# Mutating a minibinder against a plasmid stabilization protein

The target is a plasmid stabilization protein from Cyanophyceae.

Target sequence: METKTTQNTVEIHPSVLAGLDVLSPEEKERVLNAIASLETFSLEQPLTANIQKFTPADQPPFYLLHATPSYRAIFVVTDGIVEIIDLFLKERLEWFAQPTNKLSTI

Starting binder sequence: QEYPNPENYDPNSPEGRAIRVYEEYMRRLEAAKARGDEEGAERVLREYIETLERMPVKSELVLFLLALMVVAVKLWLIRYRRARQ

In silico complex, binder last:
Amino acid sequence: METKTTQNTVEIHPSVLAGLDVLSPEEKERVLNAIASLETFSLEQPLTANIQKFTPADQPPFYLLHATPSYRAIFVVTDGIVEIIDLFLKERLEWFAQPTNKLSTI
Amino acid sequence: QEYPNPENYDPNSPEGRAIRVYEEYMRRLEAAKARGDEEGAERVLREYIETLERMPVKSELVLFLLALMVVAVKLWLIRYRRARQ
């Protein structure tokens, strides 16, 4: 018998909470709102445009939330619990991939 | 979204190199796991991130590889610690 989960418990890992404190209040609010929306995340519905699913060959699936244009969060889901295990700035790594290598060694 | 197929990337391209670096650090992670080395697993993640920061390629692929490594390290640590309690 399938049950649709319409309410998840969202747990934020302590290191993620610490990282949120360095954001501007406006960005922190936007990230927290995006995370809170995962209370209604459902494995039985198509993913919204801001969520990507990854299915590694030898570990459980995980998800990438586009919390804001700049921030990504990684979460996993187990039995109605959504755990936010990381938060990172997307552009940290993209900065090095830009053709800004025009200003360096390219 | 699925793991990038290495055969779709030129091994000499920035993307091919990023995949090889990921695979090397995954091998290091597996060795640390075999020893039960929690500090070693944390070091693998830290050194992987430092290595990515020095590489010329930054793209959605690199972000996905980073996410894979973060999940692999953090989930193993959570499970390993629970098993010992």

All structures and binding outcomes here are computer predictions from a model of the interface, not measurements.

1. What do V71E and L75D do to the binder's third helix? Val71 rests against the target's Phe62, while Leu75 has no consistent partner. Predicted affinity is lower, and the starting design remains the running best. The model cannot place this mutant reliably, so there are no new contacts to read. Putting two negative charges beside a hydrophobic part of the target's sheet is probably costly, though their effects cannot be separated.

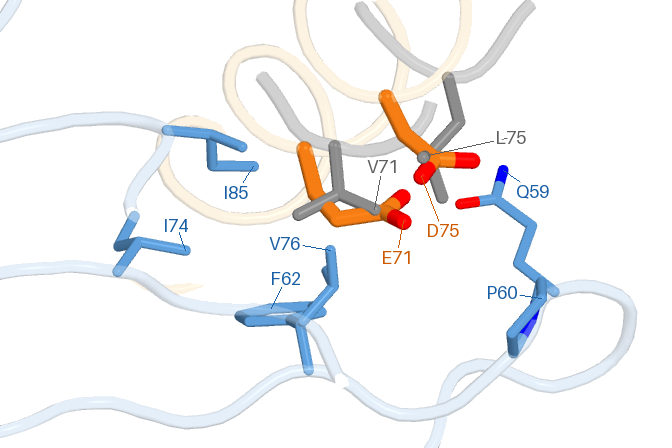
V71E and L75D near target Phe62, Ile74, Val76 and Ile85, with old side chains in gray, new ones in orange and target residues in blue. Dashes in these pictures mark polar contacts in a single prediction; a bond that most other predictions lack is treated as absent in the text.

2. Does R82N, near the end of the same helix, make a difference? The binder's Arg82 only grazes the target's Glu83. Predicted affinity is about the same, and the mutation is not kept. The shorter, neutral Asn82 finds no lasting partner, which suggests that the arginine's glancing contact contributes little.

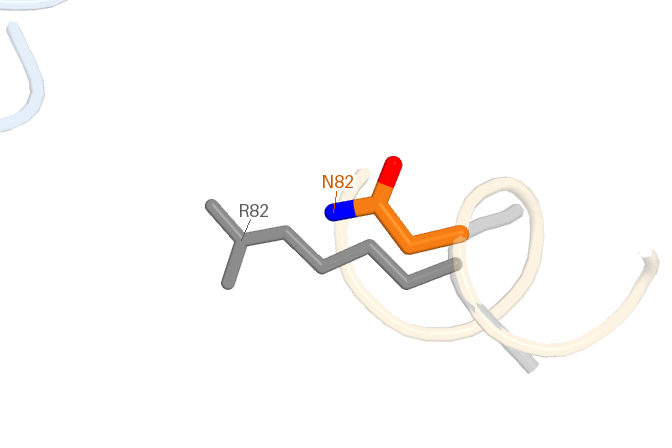
R82N, with the old binder laid onto the new pose and no target residue close enough to draw.

3. How does L68S fare? The binder's Leu68, in the third helix, lies against Pro56 and Phe62 of the target. Predicted affinity is far higher, and this mutant becomes the running best. Ser68 gives up those contacts and makes a backbone hydrogen bond to the target's Gln59. A plausible reading is that leucine crowds this target loop, while a small polar residue lets the helix settle beside it.

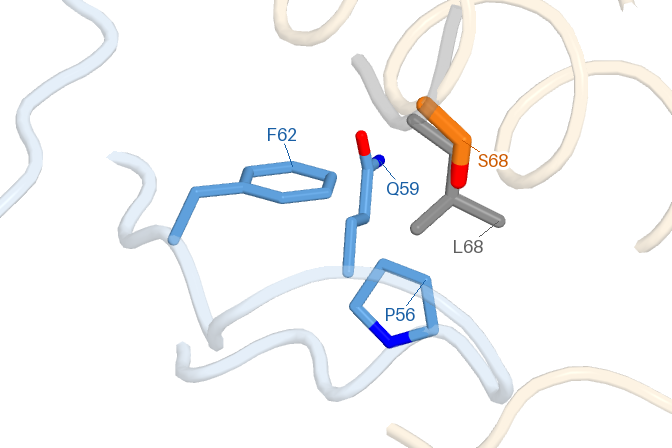
L68S beside target Pro56, Gln59 and Phe62.

4. What about S59G, in the loop leading into the binder's third helix? Ser59 shares a backbone-to-backbone hydrogen bond with the target's Phe96. Predicted affinity hardly moves, so the running best stands. Gly59 keeps the bond, which needs no side chain and may explain the tolerance. Elsewhere, binder Phe64 gains contact with target Thr55, and binder Val70 loses contact with target Asp86.

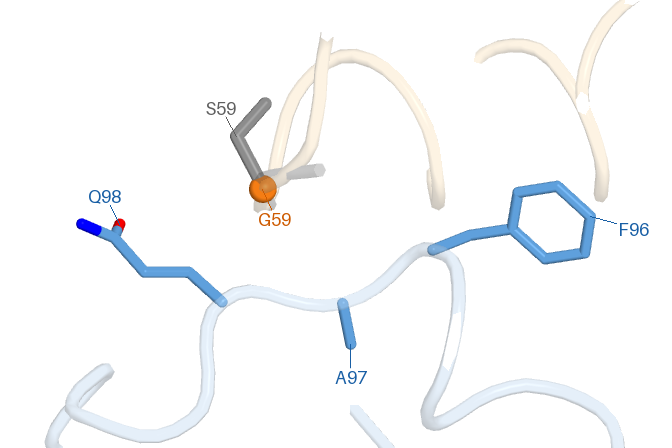
S59G next to target Phe96, Ala97 and Gln98.

5. What happens when E60L and V71F enter the third helix together? The binder's Glu60 brushes target Ala97, and its Val71 sits against target Phe62 and Ile85. The mutant has far lower predicted affinity and is set aside. No dependable bound arrangement emerges, so contacts cannot explain the result. Phenylalanine may be too large for the space valine fills, but the loss of the glutamate could also matter.

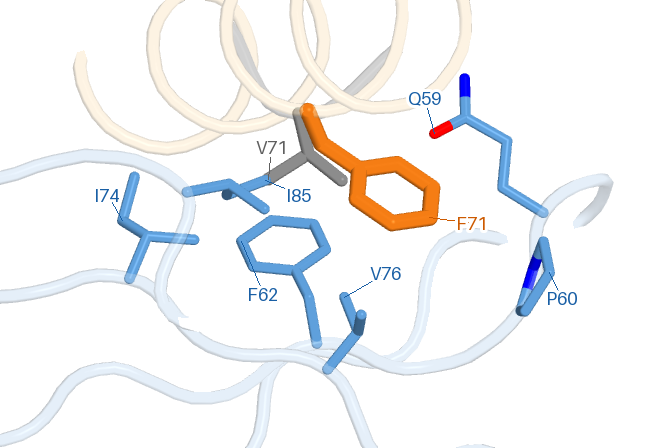
V71F among target Phe62, Ile74, Val76 and Ile85.

6. How does the binder's second helix respond to I49D? Ile49 makes only light contact with Arg92 and Phe96 of the target. Predicted affinity is lower, and isoleucine stays. Asp49 does form a salt bridge with target Arg92, but binder Glu53 loses its contact with target Phe96. The new ion pair may not repay the cost of bringing a charge near that aromatic ring and disturbing the packing around it.

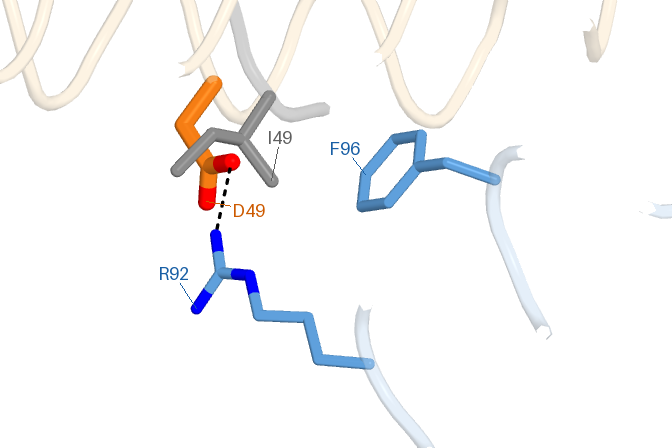
I49D with target Arg92 and Phe96.

7. What comes of pairing S59G with L66F? The binder's Ser59 bonds to the backbone of target Phe96, and Leu66, in its third helix, leans on the same residue. Predicted affinity is higher, and both mutations join the running best. Phe66 reaches the target's Phe88, Leu93 and Phe96, while Gly59 loses the backbone bond and just skims target Ala97. Since S59G alone makes no clear difference, the gain probably comes from the larger ring covering more of this hydrophobic patch.

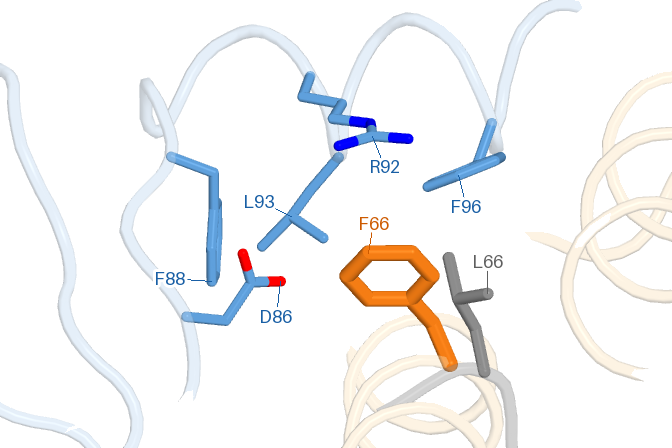
L66F with target Phe88, Arg92, Leu93 and Phe96.

8. Where do E53V, V70H and L75W take the design? In the binder's second helix, Glu53 lies along target Trp95 and Phe96. In its third, Val70 meets target Ile74 and Asp86, and Leu75 meets target Val76. Predicted affinity comes out lower, so none is kept. Val53 retains only Phe96, His70 hydrogen-bonds to Asp86 but leaves Ile74, and Trp75 still touches just Val76. Lost packing may outweigh the new bond, although no single mutation can be blamed.

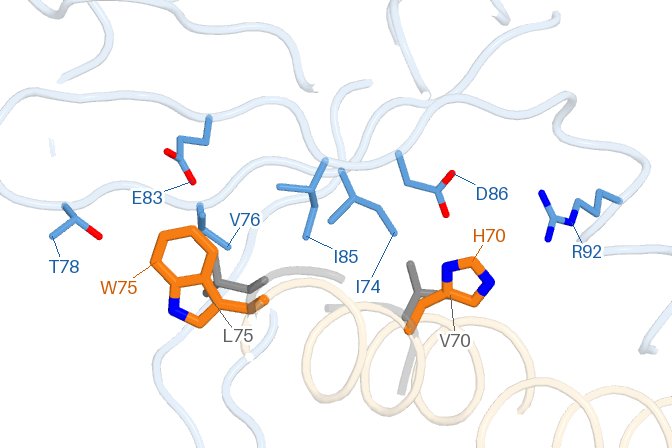
L75W and V70H near target Ile74, Val76, Ile85 and Asp86.

9. What does F64W do early in the third helix? The binder's Phe64 spans the target's Phe54, Thr55 and Pro56. The result is lower predicted affinity, and phenylalanine stays. Trp64 contacts only Phe54, and the binder's Gln1 loses both its contact with that residue and its backbone hydrogen bonds to target Lys53 and Thr55. The bulkier ring may fit poorly here and disturb the neighboring part of the interface.

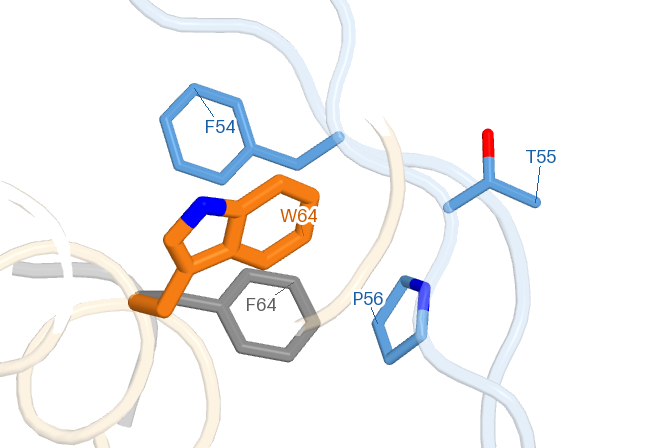
F64W alongside target Phe54, Thr55 and Pro56.

10. Does K58R, which trades one positive charge for another, matter? Lys58, in the binder's loop before the third helix, touches target Ala97 and Pro99. Predicted affinity is higher, making this the running best. Arg58 hydrogen-bonds to the backbone of target Trp95 and lies against Trp95, Phe96, Gln98 and Thr100. Binder Glu53 also gains a salt bridge to target Arg92, and binder Gly59 a backbone bond to Phe96, though binder Gln1 loosens its hold. Arginine's broad, flat tip probably suits this stretch because it can pack and donate hydrogen bonds at once.

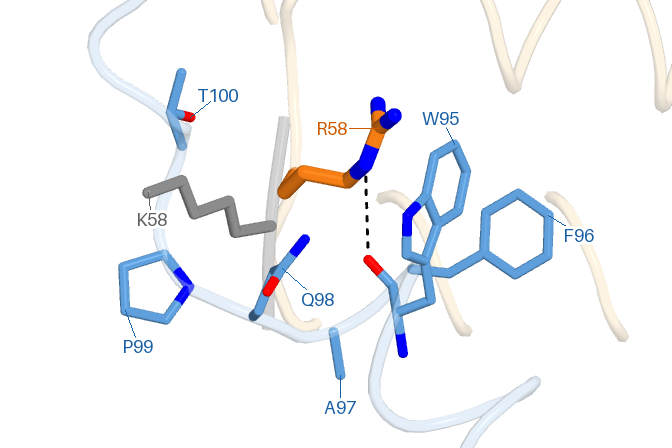
K58R with the target stretch from Trp95 to Thr100.

11. How does L52F play out in the second helix? The binder's Leu52 nestles against the target's Phe96. Predicted affinity is far lower, and the running best is unchanged. Phe52 scarcely reaches Phe96, the salt bridge from binder Glu53 to target Arg92 breaks, and binder Phe66 leaves target Phe88. The rigid ring likely does not fit where leucine does and shifts the binder, at a cost that new contacts with target Ile85 do not cover.

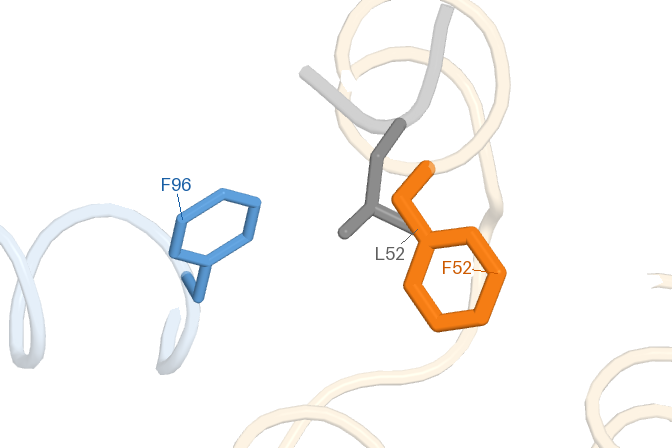
L52F beside target Phe96.

12. What is the combined effect of Q1N, R58K and G59S, all in binder loops? Gln1 grazes target Gln52 and Lys53. Arg58 bonds to the backbone of target Trp95 and lies along the stretch that follows, and Gly59 makes backbone bonds with target Phe96 and Gln98. With lower predicted affinity, the mutant is dropped. Asn1 has no regular partner, Lys58 loses the Trp95 bond and contact with target Thr100, and Ser59 bonds only to Phe96. Undoing K58R is a likely contributor, though the other mutations may share the cost.

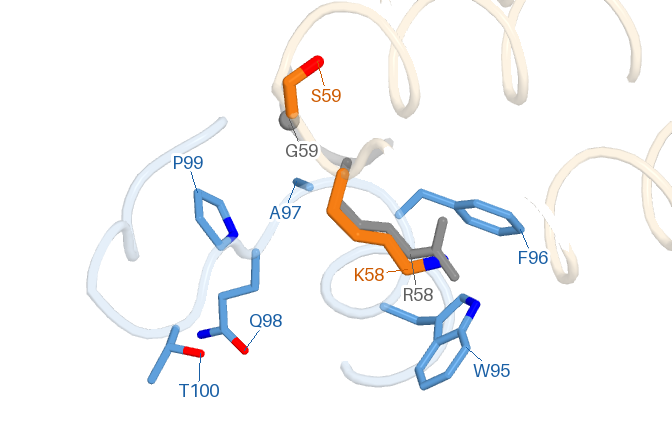
R58K and G59S near target Trp95, Phe96, Gln98 and Thr100.

13. What follows from I49T, A67L and V70N? The binder's Ile49 skims target Arg92 and Phe96. In its third helix, Ala67 touches target Phe62, and Val70 touches target Asp86 and Phe88. Predicted affinity is higher, and all three mutations are carried forward. Leu67 now meets the target's Phe54, Phe62 and Phe88, while Thr49 and Asn70 only brush their predecessors' partners. Leucine filling the space among these aromatic rings is an appealing explanation, but no mutant tests it alone.

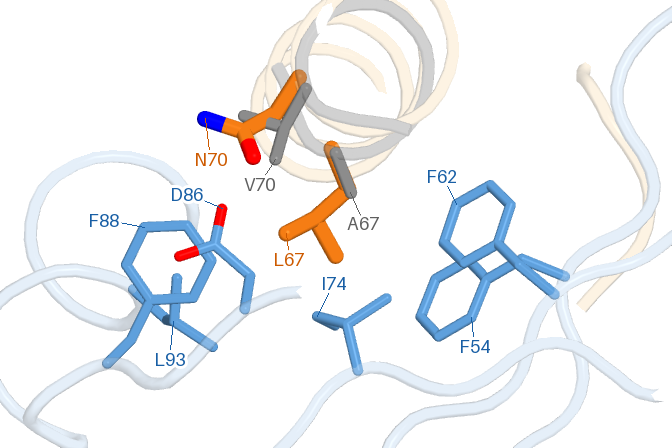
A67L and V70N among target Phe54, Phe62, Asp86 and Phe88.

14. Does R82H change the picture? In the running best, the binder's Arg82 forms salt bridges with the target's Glu11 and Glu83. Predicted affinity is essentially unchanged, and arginine stays. His82 keeps neither bridge and settles on no other partner. These ion pairs near the helix end are probably exposed to water, where they would add little net attraction.

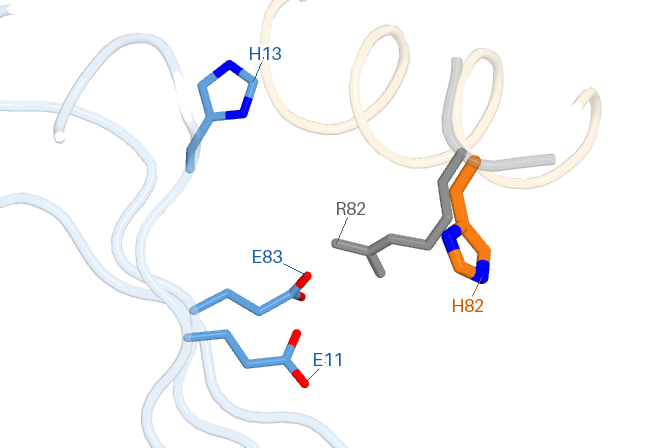
R82H with target Glu11, His13 and Glu83.

15. What does the charge reversal E2K do at the binder's N-terminus? Glu2 has no persistent contact with the target. Predicted affinity stays about level, so the mutation is not adopted. Lys2 lightly touches target Thr55, while binder Tyr22 gains a hydrogen bond to target Asp58 and binder Leu67 reaches target Ile74. Position 2 seems too peripheral for its charge to count.

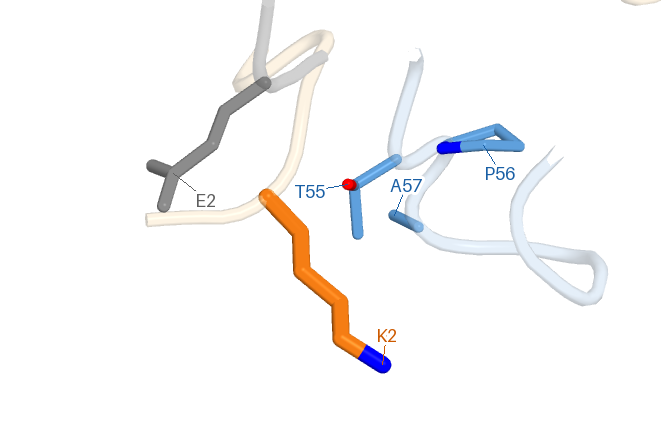
E2K near target Thr55, Pro56 and Ala57, with the old binder laid onto the new pose.

16. How does the interface take F66Y, which adds a hydroxyl group? The binder's Phe66 sits against target Phe88, Leu93 and Phe96. There is no clear change in predicted affinity, and the running best keeps phenylalanine. Tyr66 holds on to Phe88 and Phe96 but loses Leu93. An aromatic ring bridging the target's two phenylalanines appears to be the useful feature, and either residue supplies it.

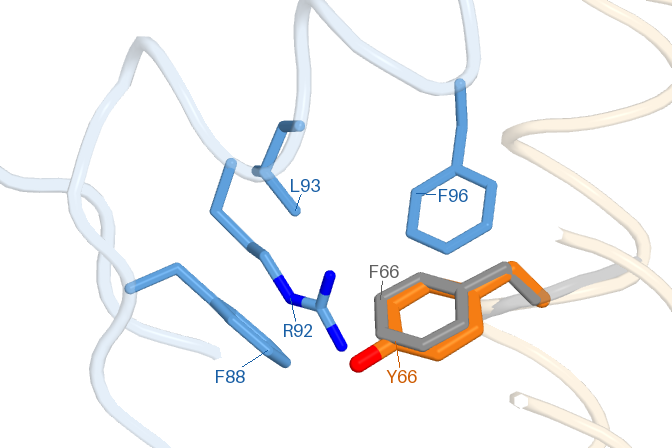
F66Y beside target Phe88, Arg92, Leu93 and Phe96.

17. And what of E2H? The glutamate it replaces, in the binder's opening loop, does not reliably engage the target. Predicted affinity is much the same, leaving the running best as it is. His2 makes only a glancing contact with target Thr55, as lysine does. Similar results for acidic, basic and largely neutral side chains suggest that the target asks little of this position.

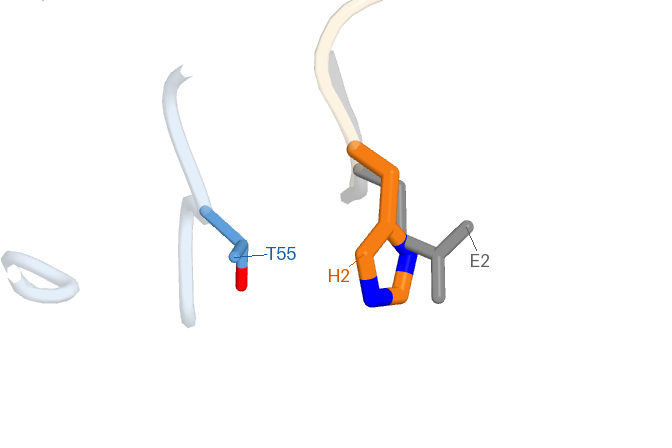
E2H next to target Thr55.

18. How do M26R, R58M and L63F behave together? Met26, in the binder's first helix, grazes target Gln59. Binder Arg58 bonds to the backbone of target Trp95 and lies against Trp95, Phe96 and Gln98, while Leu63, in the third helix, contacts target Leu93, Phe96 and Ala97. Predicted affinity is lower, and the mutant is discarded. Arg26 gains a salt bridge and hydrogen bond with target Asp58, and Phe63 adds target Phe54, but Met58 loses the Trp95 bond and hardly reaches its neighbors. Binder Glu53 also parts from target Arg92, and binder Phe66 and Leu67 from target Phe88. These losses may outweigh the gains, though the mutations cannot be judged separately.

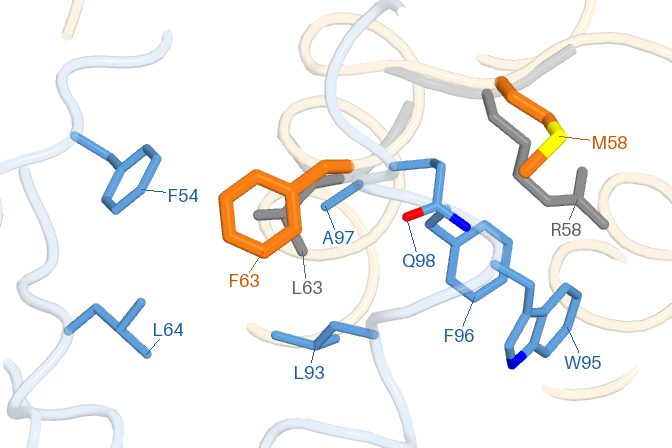
R58M and L63F with target Phe54, Leu93, Trp95, Phe96 and Gln98.

19. What is the effect of F64V? The binder's Phe64 lies across target Phe54, Thr55 and Pro56. Predicted affinity is roughly equal, and the mutation is not taken up. Val64 touches only Phe54, while binder Tyr22 hydrogen-bonds to target Asp58 and binder Leu67 picks up target Ile74. Valine gives up the same Thr55 and Pro56 contacts as tryptophan does, so the penalty for F64W more likely reflects its bulk.

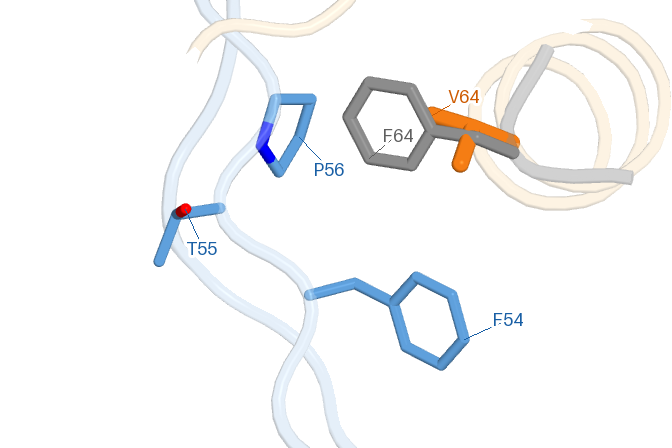
F64V alongside target Phe54, Thr55 and Pro56.

The best design overall is mutant 13, with far higher predicted affinity than the start. It carries I49T, K58R, S59G, L66F, A67L, L68S and V70N.

Final binder sequence: QEYPNPENYDPNSPEGRAIRVYEEYMRRLEAAKARGDEEGAERVLREYTETLERMPVRGELVLFLFLSMNVAVKLWLIRYRRARQ

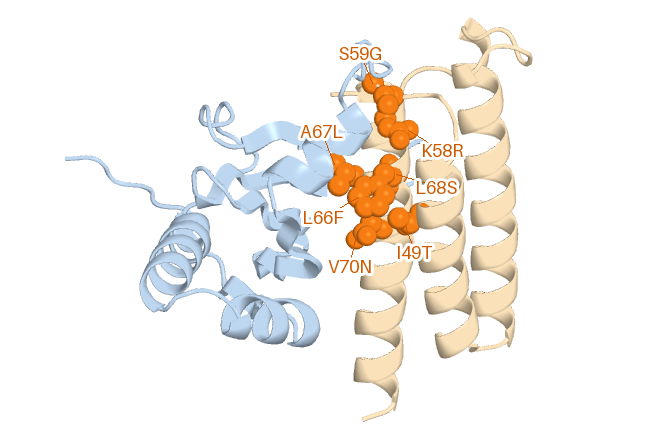
The whole final complex, with the target in pale blue, the binder in pale orange and side chains that differ from the start as orange spheres.

The predictions favor a binder that surrounds the target's Phe96 and covers the hydrophobic surface beside it. Binder Leu52, Val62 and Leu63 gather around that ring, and an aromatic residue at position 66, phenylalanine or tyrosine, links it to target Phe88. Binder Leu67, favored as part of a group of mutations, extends the packing to target Phe54 and Phe62. Farther along the helix, the aliphatic Val71, Leu75 and Ile78 continue over the target's sheet.

Around this core, the model prefers arginine at binder position 58, where it bonds to the backbone of target Trp95, and a small residue such as serine at 68. The best design also pairs binder Glu53, Lys74 and Arg79 with target Arg92, Asp86 and Glu83, respectively, though none of these salt bridges is tested alone. Binder positions 2 and 82 tolerate the substitutions tried, and position 59 accepts serine or glycine.

The predictions argue against extra bulk at several binder sites, namely phenylalanine at 52, tryptophan at 64 and leucine at 68, and against aspartate at 49. Charged or large residues at 71 and 75 also look risky, though that evidence comes only from combined mutations. Against this target, a new salt bridge or hydrogen bond appears to be a poor trade if it loosens the fit around Trp95 and Phe96.